User: What chemical problem does this site on bacterial phosphoribosyl-AMP cyclohydrolase pose for an antibody Fv?

Target: MTHDEIDLERLVKFNSDGLVPAIVQDSTNNEVLMMAWMNLESLRLTLSSGRTWFYSRSRQELWAKGDTSGAIQEVMSLLYDCDGDTLLIKVIQRGSGACHTGNYSCFYRDLIADSKMAS

Starting Fv: VH: QVQLVESGGGVVQPGRSLRLSCAASGFEIFYYPMHWVRQAPGKGLEWVAVIEPGKGGKSYIESVKGRFTISRDNSKNTLYLQMNSLRVEDTAVYYCALDSGYFGEGIKNWGQGTLVTVSS VL: DVVMTQSPLSLAVTLGQPASISCRSTQSLLHSTGYSLLNWFQQRPGQSPRRLIYKASNRDSGVPDRFSGSESGTDFTLKISRVEAEDVGLYYCMQDLQYPYTFGQGTKVEIK

Co-folded model of the target and the binder:
Amino acid sequence: MTHDEIDLERLVKFNSDGLVPAIVQDSTNNEVLMMAWMNLESLRLTLSSGRTWFYSRSRQELWAKGDTSGAIQEVMSLLYDCDGDTLLIKVIQRGSGACHTGNYSCFYRDLIADSKMAS
Amino acid sequence: QVQLVESGGGVVQPGRSLRLSCAASGFEIFYYPMHWVRQAPGKGLEWVAVIEPGKGGKSYIESVKGRFTISRDNSKNTLYLQMNSLRVEDTAVYYCALDSGYFGEGIKNWGQGTLVTVSS
Amino acid sequence: DVVMTQSPLSLAVTLGQPASISCRSTQSLLHSTGYSLLNWFQQRPGQSPRRLIYKASNRDSGVPDRFSGSESGTDFTLKISRVEAEDVGLYYCMQDLQYPYTFGQGTKVEIK
Repeated sequence: MTHDEIDLERLVKFNSDGLVPAIVQDSTNNEVLMMAWMNLESLRLTLSSGRTWFYSRSRQELWAKGDTSGAIQEVMSLLYDCDGDTLLIKVIQRGSGACHTGNYSCFYRDLIADSKMAS
Repeated sequence: QVQLVESGGGVVQPGRSLRLSCAASGFEIFYYPMHWVRQAPGKGLEWVAVIEPGKGGKSYIESVKGRFTISRDNSKNTLYLQMNSLRVEDTAVYYCALDSGYFGEGIKNWGQGTLVTVSS
Repeated sequence: DVVMTQSPLSLAVTLGQPASISCRSTQSLLHSTGYSLLNWFQQRPGQSPRRLIYKASNRDSGVPDRFSGSESGTDFTLKISRVEAEDVGLYYCMQDLQYPYTFGQGTKVEIK
């Protein structure tokens, strides 16, 4: 109801594929957990359900984070940047973590360190 | 304006089945949690079931698990309650209710209700 | 399941006088967002329920300001500052923190 009265496309600028990047951050310690893509439908579902929904570009389908793994992300706040083309979603991360590899955050590999070791 | 109209109630014998419908307008049912709440004659309100937004999960009170199924048809913007193996204690007015979503507003809009009477 | 207990179950009030209805939860209703997820509904005779209060103390749109909600721990209170004839009916608290959602038994308010 309330979200249907707000034209989200006036506030959020989706790219030419109808997508916007969403950064997911732990609301308690500000750790960046992951980044994923959202379309208008997944954004509306996120706002109405209070848990993160994304759009899978490879599967071309909506998905609710944690439906299979139990690693549900409960939304505490949802912010958009000054240009309106990026979202920041602050969450309580349930379960084992945000990353399919088992890590709490998807951002655990150090590119600078690893690139120096690759020779 | 949000509008919810229940239908499908009636008088049935114990053990029979009945399907309730709730036609929704003014919003897209796909995006909101939708609930069934019942009230036995002269009794209090009892929450029965929910279907979450999207392909979201379903939850039920224990007394109806395995007998009742909540579902929806997004193309018709209609919520359903399939009631199997009905019992006398299922006799109630059944309301569908719109949950206005995450930001804590919760159940707000109710239909007019449809009466289900289970008797021999 | 979270048990909600209302008191009194019946209340006869002189027109224009205050009324107070209590609701107690067997556990905290505090959600991680910082809100207590407790609602108050009014059901006038022959009508569907109408929400009065959500998140323990937030008055719904169009609800007269003579209705107010408050909380202390697991105890919740609905107050009507001056009861009017149209306030006759049933009042229910409901928690929506976790499934199954649960209602109190209801309080019948009538004018004496």

Advisor: The binder has to fit a helix that mixes charged side chains with leucines and serines, next to an acidic N-terminal stretch. Its heavy chain (HC) and light chain (LC) are each numbered sequentially, and residues without a chain label are the target's. All structures and outcomes here come from computation, with no binding measured.

User: Is there any binding benefit from HC Y32F/K55Y?

Advisor: None; it is a large predicted liability. HC Tyr32, in CDR-H1, hydrogen-bonds to Asp4 and rests against Ser48, while HC Lys55, in CDR-H2, grazes Trp53. The variant cannot be placed reliably. Losing the tyrosine hydroxyl may matter, but either substitution could be responsible.

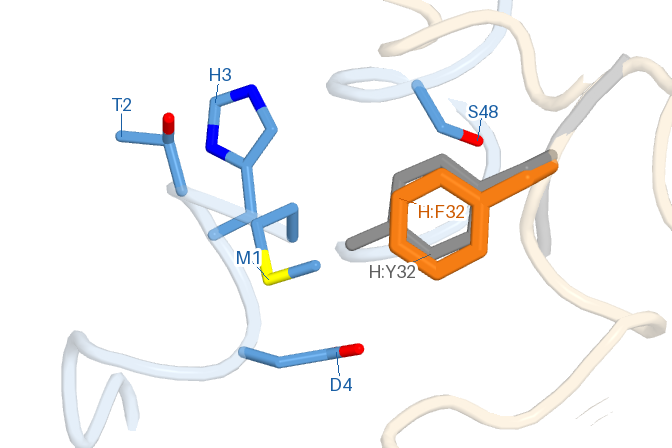
HC Y32F laid onto the parent's pose near Asp4 and Ser48, with the old side chain gray, the new one orange and target residues blue. Here and below, any dashes link polar atoms that lie close in one sampled model; the discussion ignores those that don't recur across predictions.

User: Would HC Y31F/G101E bind better or worse than the parent sequence?

Advisor: Better, as modelled, and it becomes the parent sequence. HC Phe31 keeps the tyrosine's packing on Glu41, Arg44 and Leu45 and its backbone hydrogen bond to Ser48. In CDR-H3, HC Glu101 lies against Asp4 despite their like charges, and takes over a backbone bond to Ser48 from HC Tyr102. That tyrosine moves from Ser49 and Gly50 to Leu47, while HC Phe103 gains a backbone bond to Leu47 and contact with Gly50. This rearrangement may explain the gain, though neither substitution is isolated.

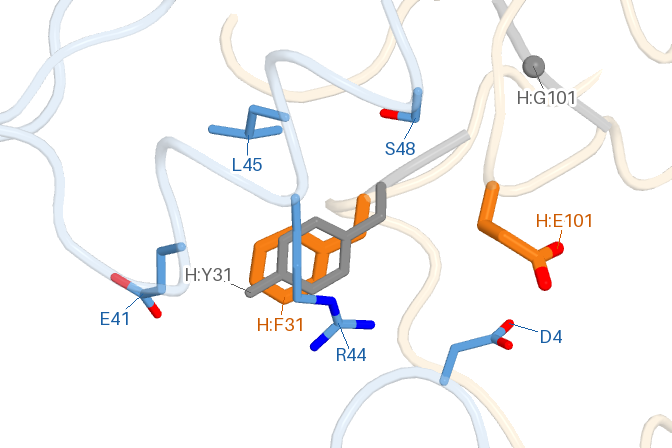
HC Y31F/G101E with Asp4, Glu41, Arg44, Leu45 and Ser48.

User: Is the effect of HC E105W with LC S32G on affinity positive, negative or null?

Advisor: Positive in the prediction, and both are carried forward. HC 105, in CDR-H3, has no lasting target contact before or after. In CDR-L1, LC Ser32 sits against Met76; glycine only brushes it, and LC His31 now packs there. HC Phe103 loses contact with Val75. These small shifts do not clearly explain the gain.

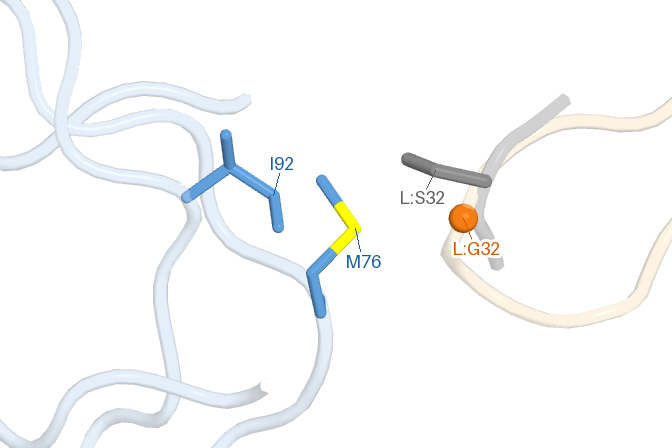
LC S32G near Met76 and Ile92.

User: Is HC E101S/F103V good or bad for binding?

Advisor: Very bad, by the prediction. In the parent sequence, these residues make the backbone bonds to Ser48 and Leu47, and the HC Phe103 ring covers Ser49 and Gly50. No dependable binding mode emerges for the variant, perhaps because the smaller side chains support the loop poorly.

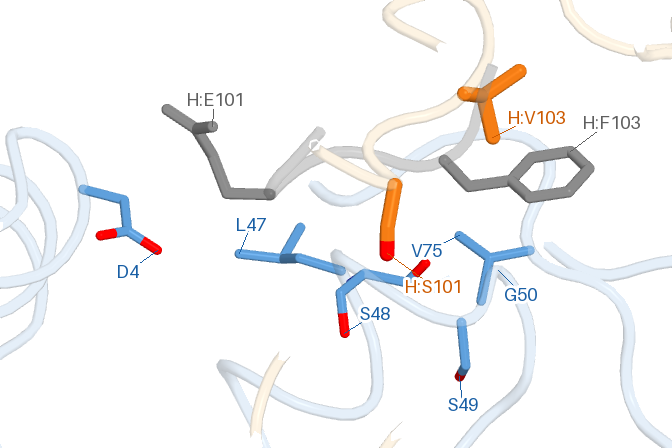
HC E101S/F103V laid onto the parent's pose near Asp4 and Leu47 through Gly50.

User: Is HC G54S/F103I likely to make the binder stickier?

Advisor: No, likely far less sticky, and its placement becomes uncertain. HC Gly54, in CDR-H2, skims Leu45 and Trp53, where serine might crowd. Isoleucine keeps HC 103 hydrophobic, but a branched side chain may cover Ser49 and Gly50 less well than a flat ring.

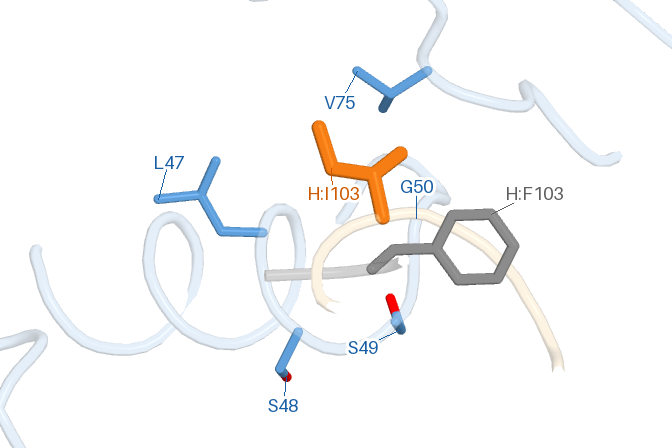
HC F103I beside Leu47, Ser49, Gly50 and Val75.

User: Does binding benefit from HC F27W/Y102M?

Advisor: No, the model shows a large loss and no settled complex. HC Phe27, in CDR-H1, hardly reaches Thr2, whereas HC Tyr102 leans on Leu47. Flexible methionine may replace that ring poorly, or tryptophan may disturb CDR-H1.

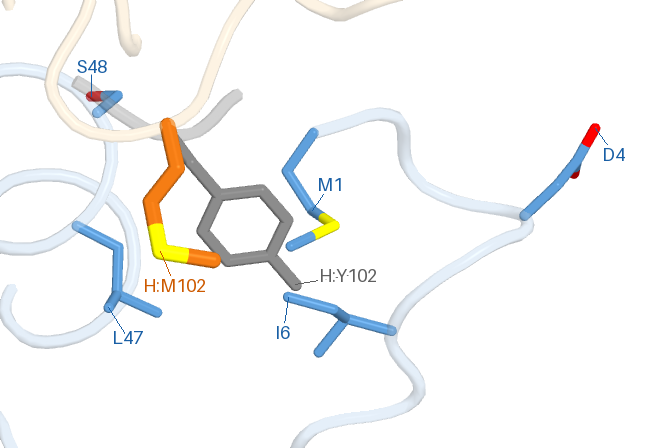
HC Y102M near Asp4, Ile6 and Leu47.

User: Would HC F27Y/P33W bind better or worse than the parent sequence?

Advisor: Worse, as predicted. HC 27 loses its faint touch on Thr2. In CDR-H1, HC Pro33 only brushes Ser48, while tryptophan there presses on Ser49, and the binder shifts. HC Tyr32 gains packing on Ser48, and HC Phe103 on Leu47 and Val75, but HC Pro53 leaves Ser48 and Ser49, and HC Glu101 leaves Asp4. The bulky indole may be displacing its neighbors.

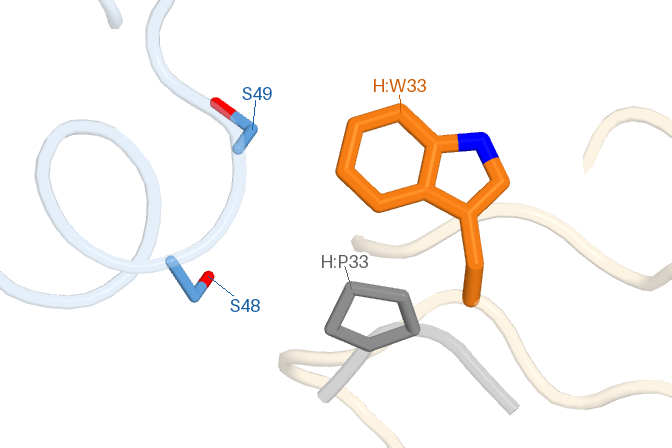
HC P33W beside Ser48 and Ser49.

User: Is the effect of HC F31Y with LC G32S positive, negative or null?

Advisor: Strongly negative in the model, with no trustworthy fit. Both substitutions restore starting residues, adding hydroxyls by the Glu41, Arg44 and Leu45 patch and by Met76. The starting design accommodates both, so their cost seems to depend on the surrounding sequence; the contacts do not explain it.

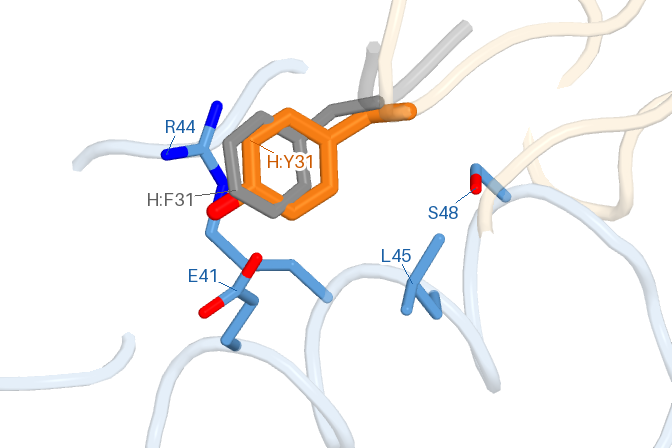
HC F31Y with Glu41, Arg44, Leu45 and Ser48.

User: Good or bad for binding: LC G32S/T33A?

Advisor: Predicted to be very bad, leaving the orientation unresolved. LC Thr33 packs against Met76, and alanine offers it less surface. Serine at LC 32 again accompanies a loss, but never appears as the only substitution.

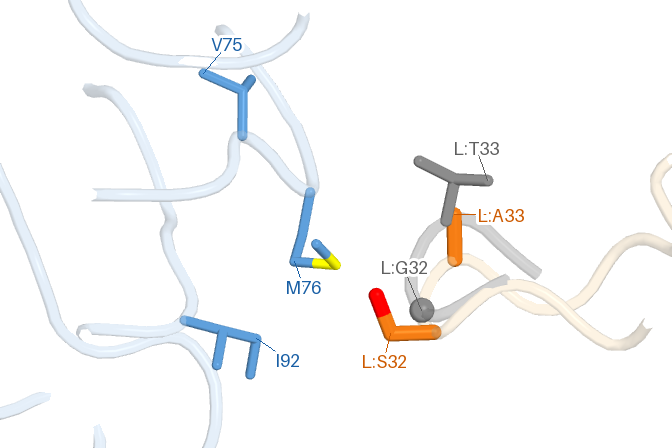
LC G32S/T33A laid onto the parent's pose near Val75, Met76 and Ile92.

User: Should HC F31L/E101N make the binder stickier?

Advisor: No, likely much less sticky, with no credible docking. Both positions hydrogen-bond to Ser48 through the backbone. Leucine may span Glu41, Arg44 and Leu45 less fully than phenylalanine, and removing the like charge beside Asp4 does not rescue this pair.

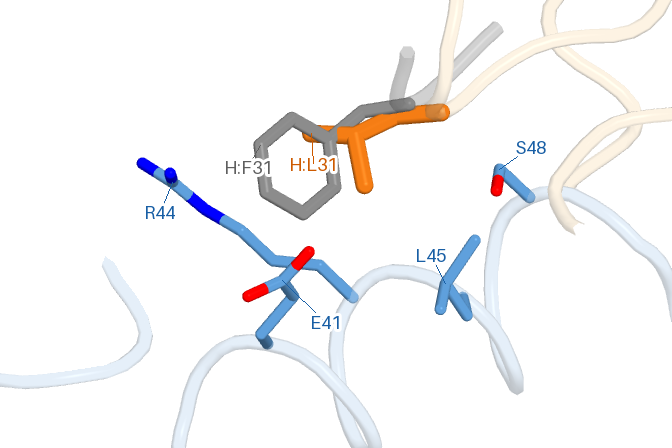
HC F31L with Glu41, Arg44, Leu45 and Ser48.

User: Any binding benefit from HC Y32H/S100K?

Advisor: None; the computed penalty is large and the arrangement uncertain. HC Tyr32 by now only grazes Thr2 and Arg44, and HC Ser100, in CDR-H3, grazes Ser48. Lysine might suit the acidic stretch in charge yet be too long here, though the histidine could equally be at fault.

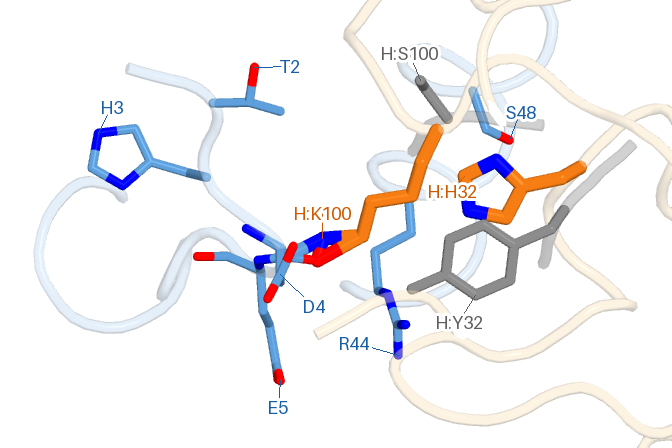
HC Y32H/S100K near Thr2, Asp4, Glu5, Arg44 and Ser48.

User: Would HC E101I/F103M bind better or worse than the parent sequence?

Advisor: Far worse, in the prediction. HC Ile101 preserves the packing on Asp4 and the backbone bond to Ser48. HC Met103, however, loses the bond to Leu47 and the cover over Ser49 and Gly50, merely brushing Leu47 and Val75. That points to the missing ring as the likelier cause.

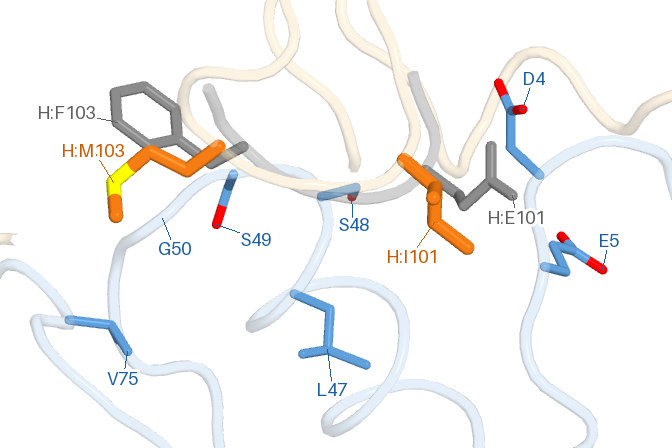
HC E101I/F103M with Asp4, Leu47 through Gly50, and Val75.

User: Is the effect of HC F31Q/F103Y on affinity positive, negative or null?

Advisor: Sharply negative as computed, with no reliable placement. Glutamine puts a polar amide where a ring lies on Leu45 and its neighbors, while tyrosine adds a hydroxyl to the ring over Ser49 and Gly50. The first is the bigger chemical change, but this design cannot separate them.

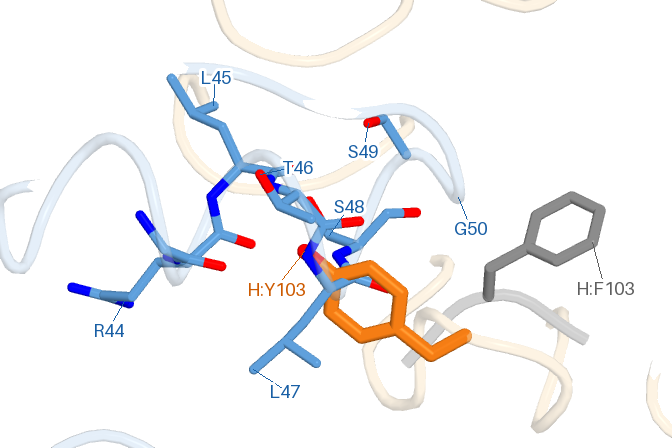
HC F103Y laid onto the parent's pose beside Leu43 through Gly50.

User: Is HC Y102K/F103W good or bad for binding?

Advisor: Very bad, according to the model, which finds no convincing complex. Lysine replaces the ring on hydrophobic Leu47 with a charged chain, and tryptophan may be too large over Ser49 and Gly50.

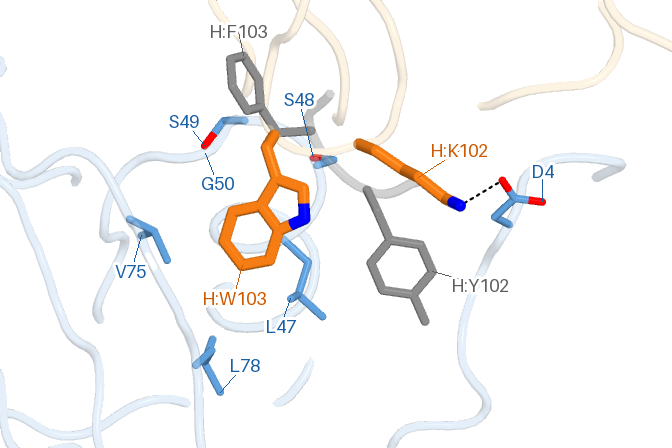
HC Y102K/F103W near Asp4, Leu47 through Gly50, and Val75.

User: Is HC F31L/Y102V likely to be stickier?

Advisor: No, likely far less sticky, and its position is undefined. The rings against Leu45 and Leu47 both give way to smaller aliphatic groups, which suggests that hydrophobicity alone is insufficient in at least one place.

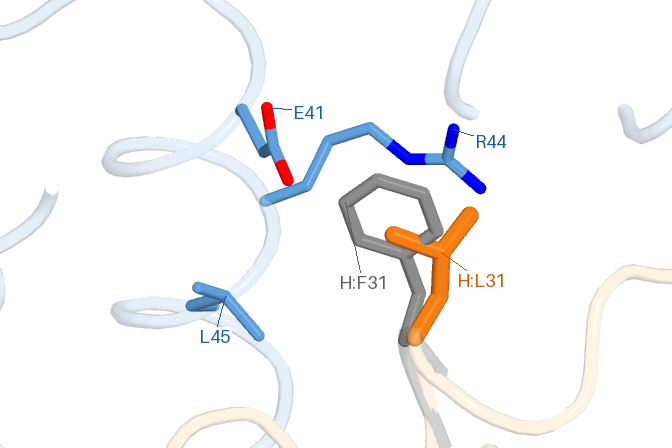
HC F31L laid onto the parent's pose beside Glu41, Arg44 and Leu45.

User: Is there any binding benefit from LC D60A/D96N?

Advisor: Yes, a large predicted benefit, and this becomes the parent sequence. Neither position, in CDR-L2 and CDR-L3 respectively, holds a contact with the target before or after, so direct contacts do not explain it. Removing negative charge may ease repulsion from the acidic target, or the loops may settle differently.

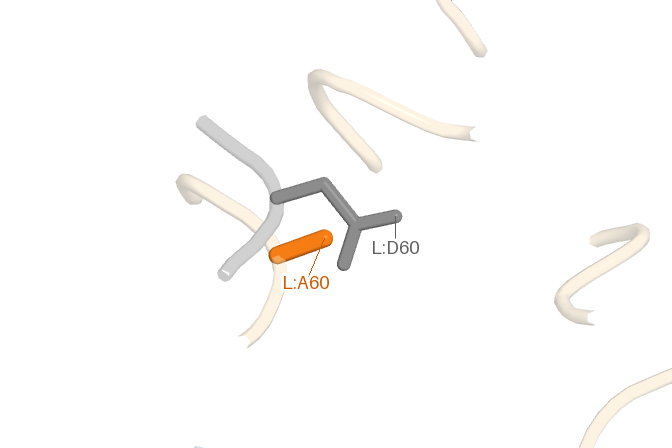
LC D60A, with no target residue close enough to draw.

User: Would HC P33A/F103Y bind better or worse than the parent sequence?

Advisor: Neither; it is predicted to be about the same and is not carried forward. HC Ala33 gives up proline's light touch on Ser48. HC Tyr103 keeps the backbone bond to Leu47 and the packing on Ser49 and Gly50. This casts suspicion on the glutamine in HC F31Q/F103Y, although the parent sequence differs.

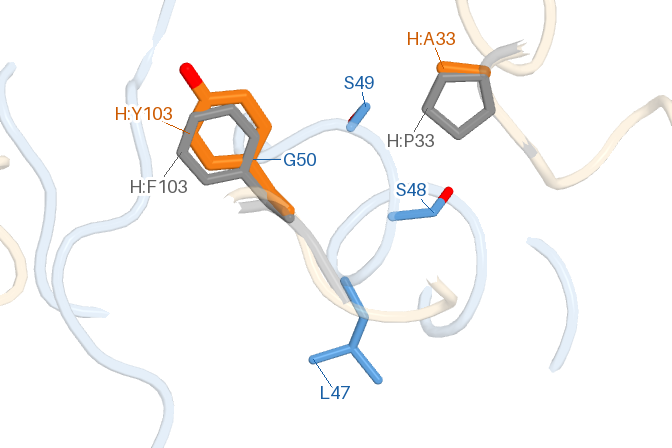
HC P33A/F103Y beside Leu47, Ser48, Ser49 and Gly50.

User: Which design is best overall?

Advisor: The one carrying HC Y31F/G101E/E105W and LC S32G/D60A/D96N. It is predicted to bind far better than the start, with a confidently modelled interface.

Final Fv: VH: QVQLVESGGGVVQPGRSLRLSCAASGFEIFFYPMHWVRQAPGKGLEWVAVIEPGKGGKSYIESVKGRFTISRDNSKNTLYLQMNSLRVEDTAVYYCALDSEYFGWGIKNWGQGTLVTVSS VL: DVVMTQSPLSLAVTLGQPASISCRSTQSLLHGTGYSLLNWFQQRPGQSPRRLIYKASNRASGVPDRFSGSESGTDFTLKISRVEAEDVGLYYCMQNLQYPYTFGQGTKVEIK

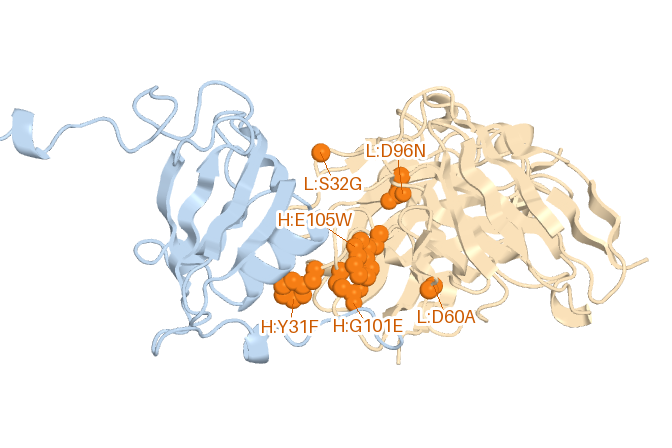
The final complex, with the target pale blue, the binder pale orange and side chains that differ from the start as orange spheres.

User: What does this target want from a binder?

Advisor: The predictions favor rings along the helix and the turn after it: HC Phe30 on Leu45 and Leu62, HC Phe31 on Glu41, Arg44 and Leu45, HC Tyr102 on Ile6 and Leu47, and phenylalanine or perhaps tyrosine at HC 103 over Ser49 and Gly50. Backbone hydrogen bonds join HC 31 and HC 101 to Ser48, and HC 103 to Leu47. HC Glu101 and HC Tyr102 also bond to the backbone of Glu5 and Ile6, respectively, though the glutamate's charge is not shown to help.

Around this core, the final model pairs HC Glu28 with Arg44, HC Lys55 with Asp67 and LC Arg51 with Asp4. HC Pro53 lies on Ser48 and Ser49, and LC His31 and LC Thr33 on Met76, beside the favored LC Gly32. Less negative charge outside the contact surface also accompanies predicted gains.

The predictions disfavor non-aromatic residues at HC 31, 102 and 103, and probably bulk at HC 33. Because every design changes a pair of residues, each single-position preference remains an inference.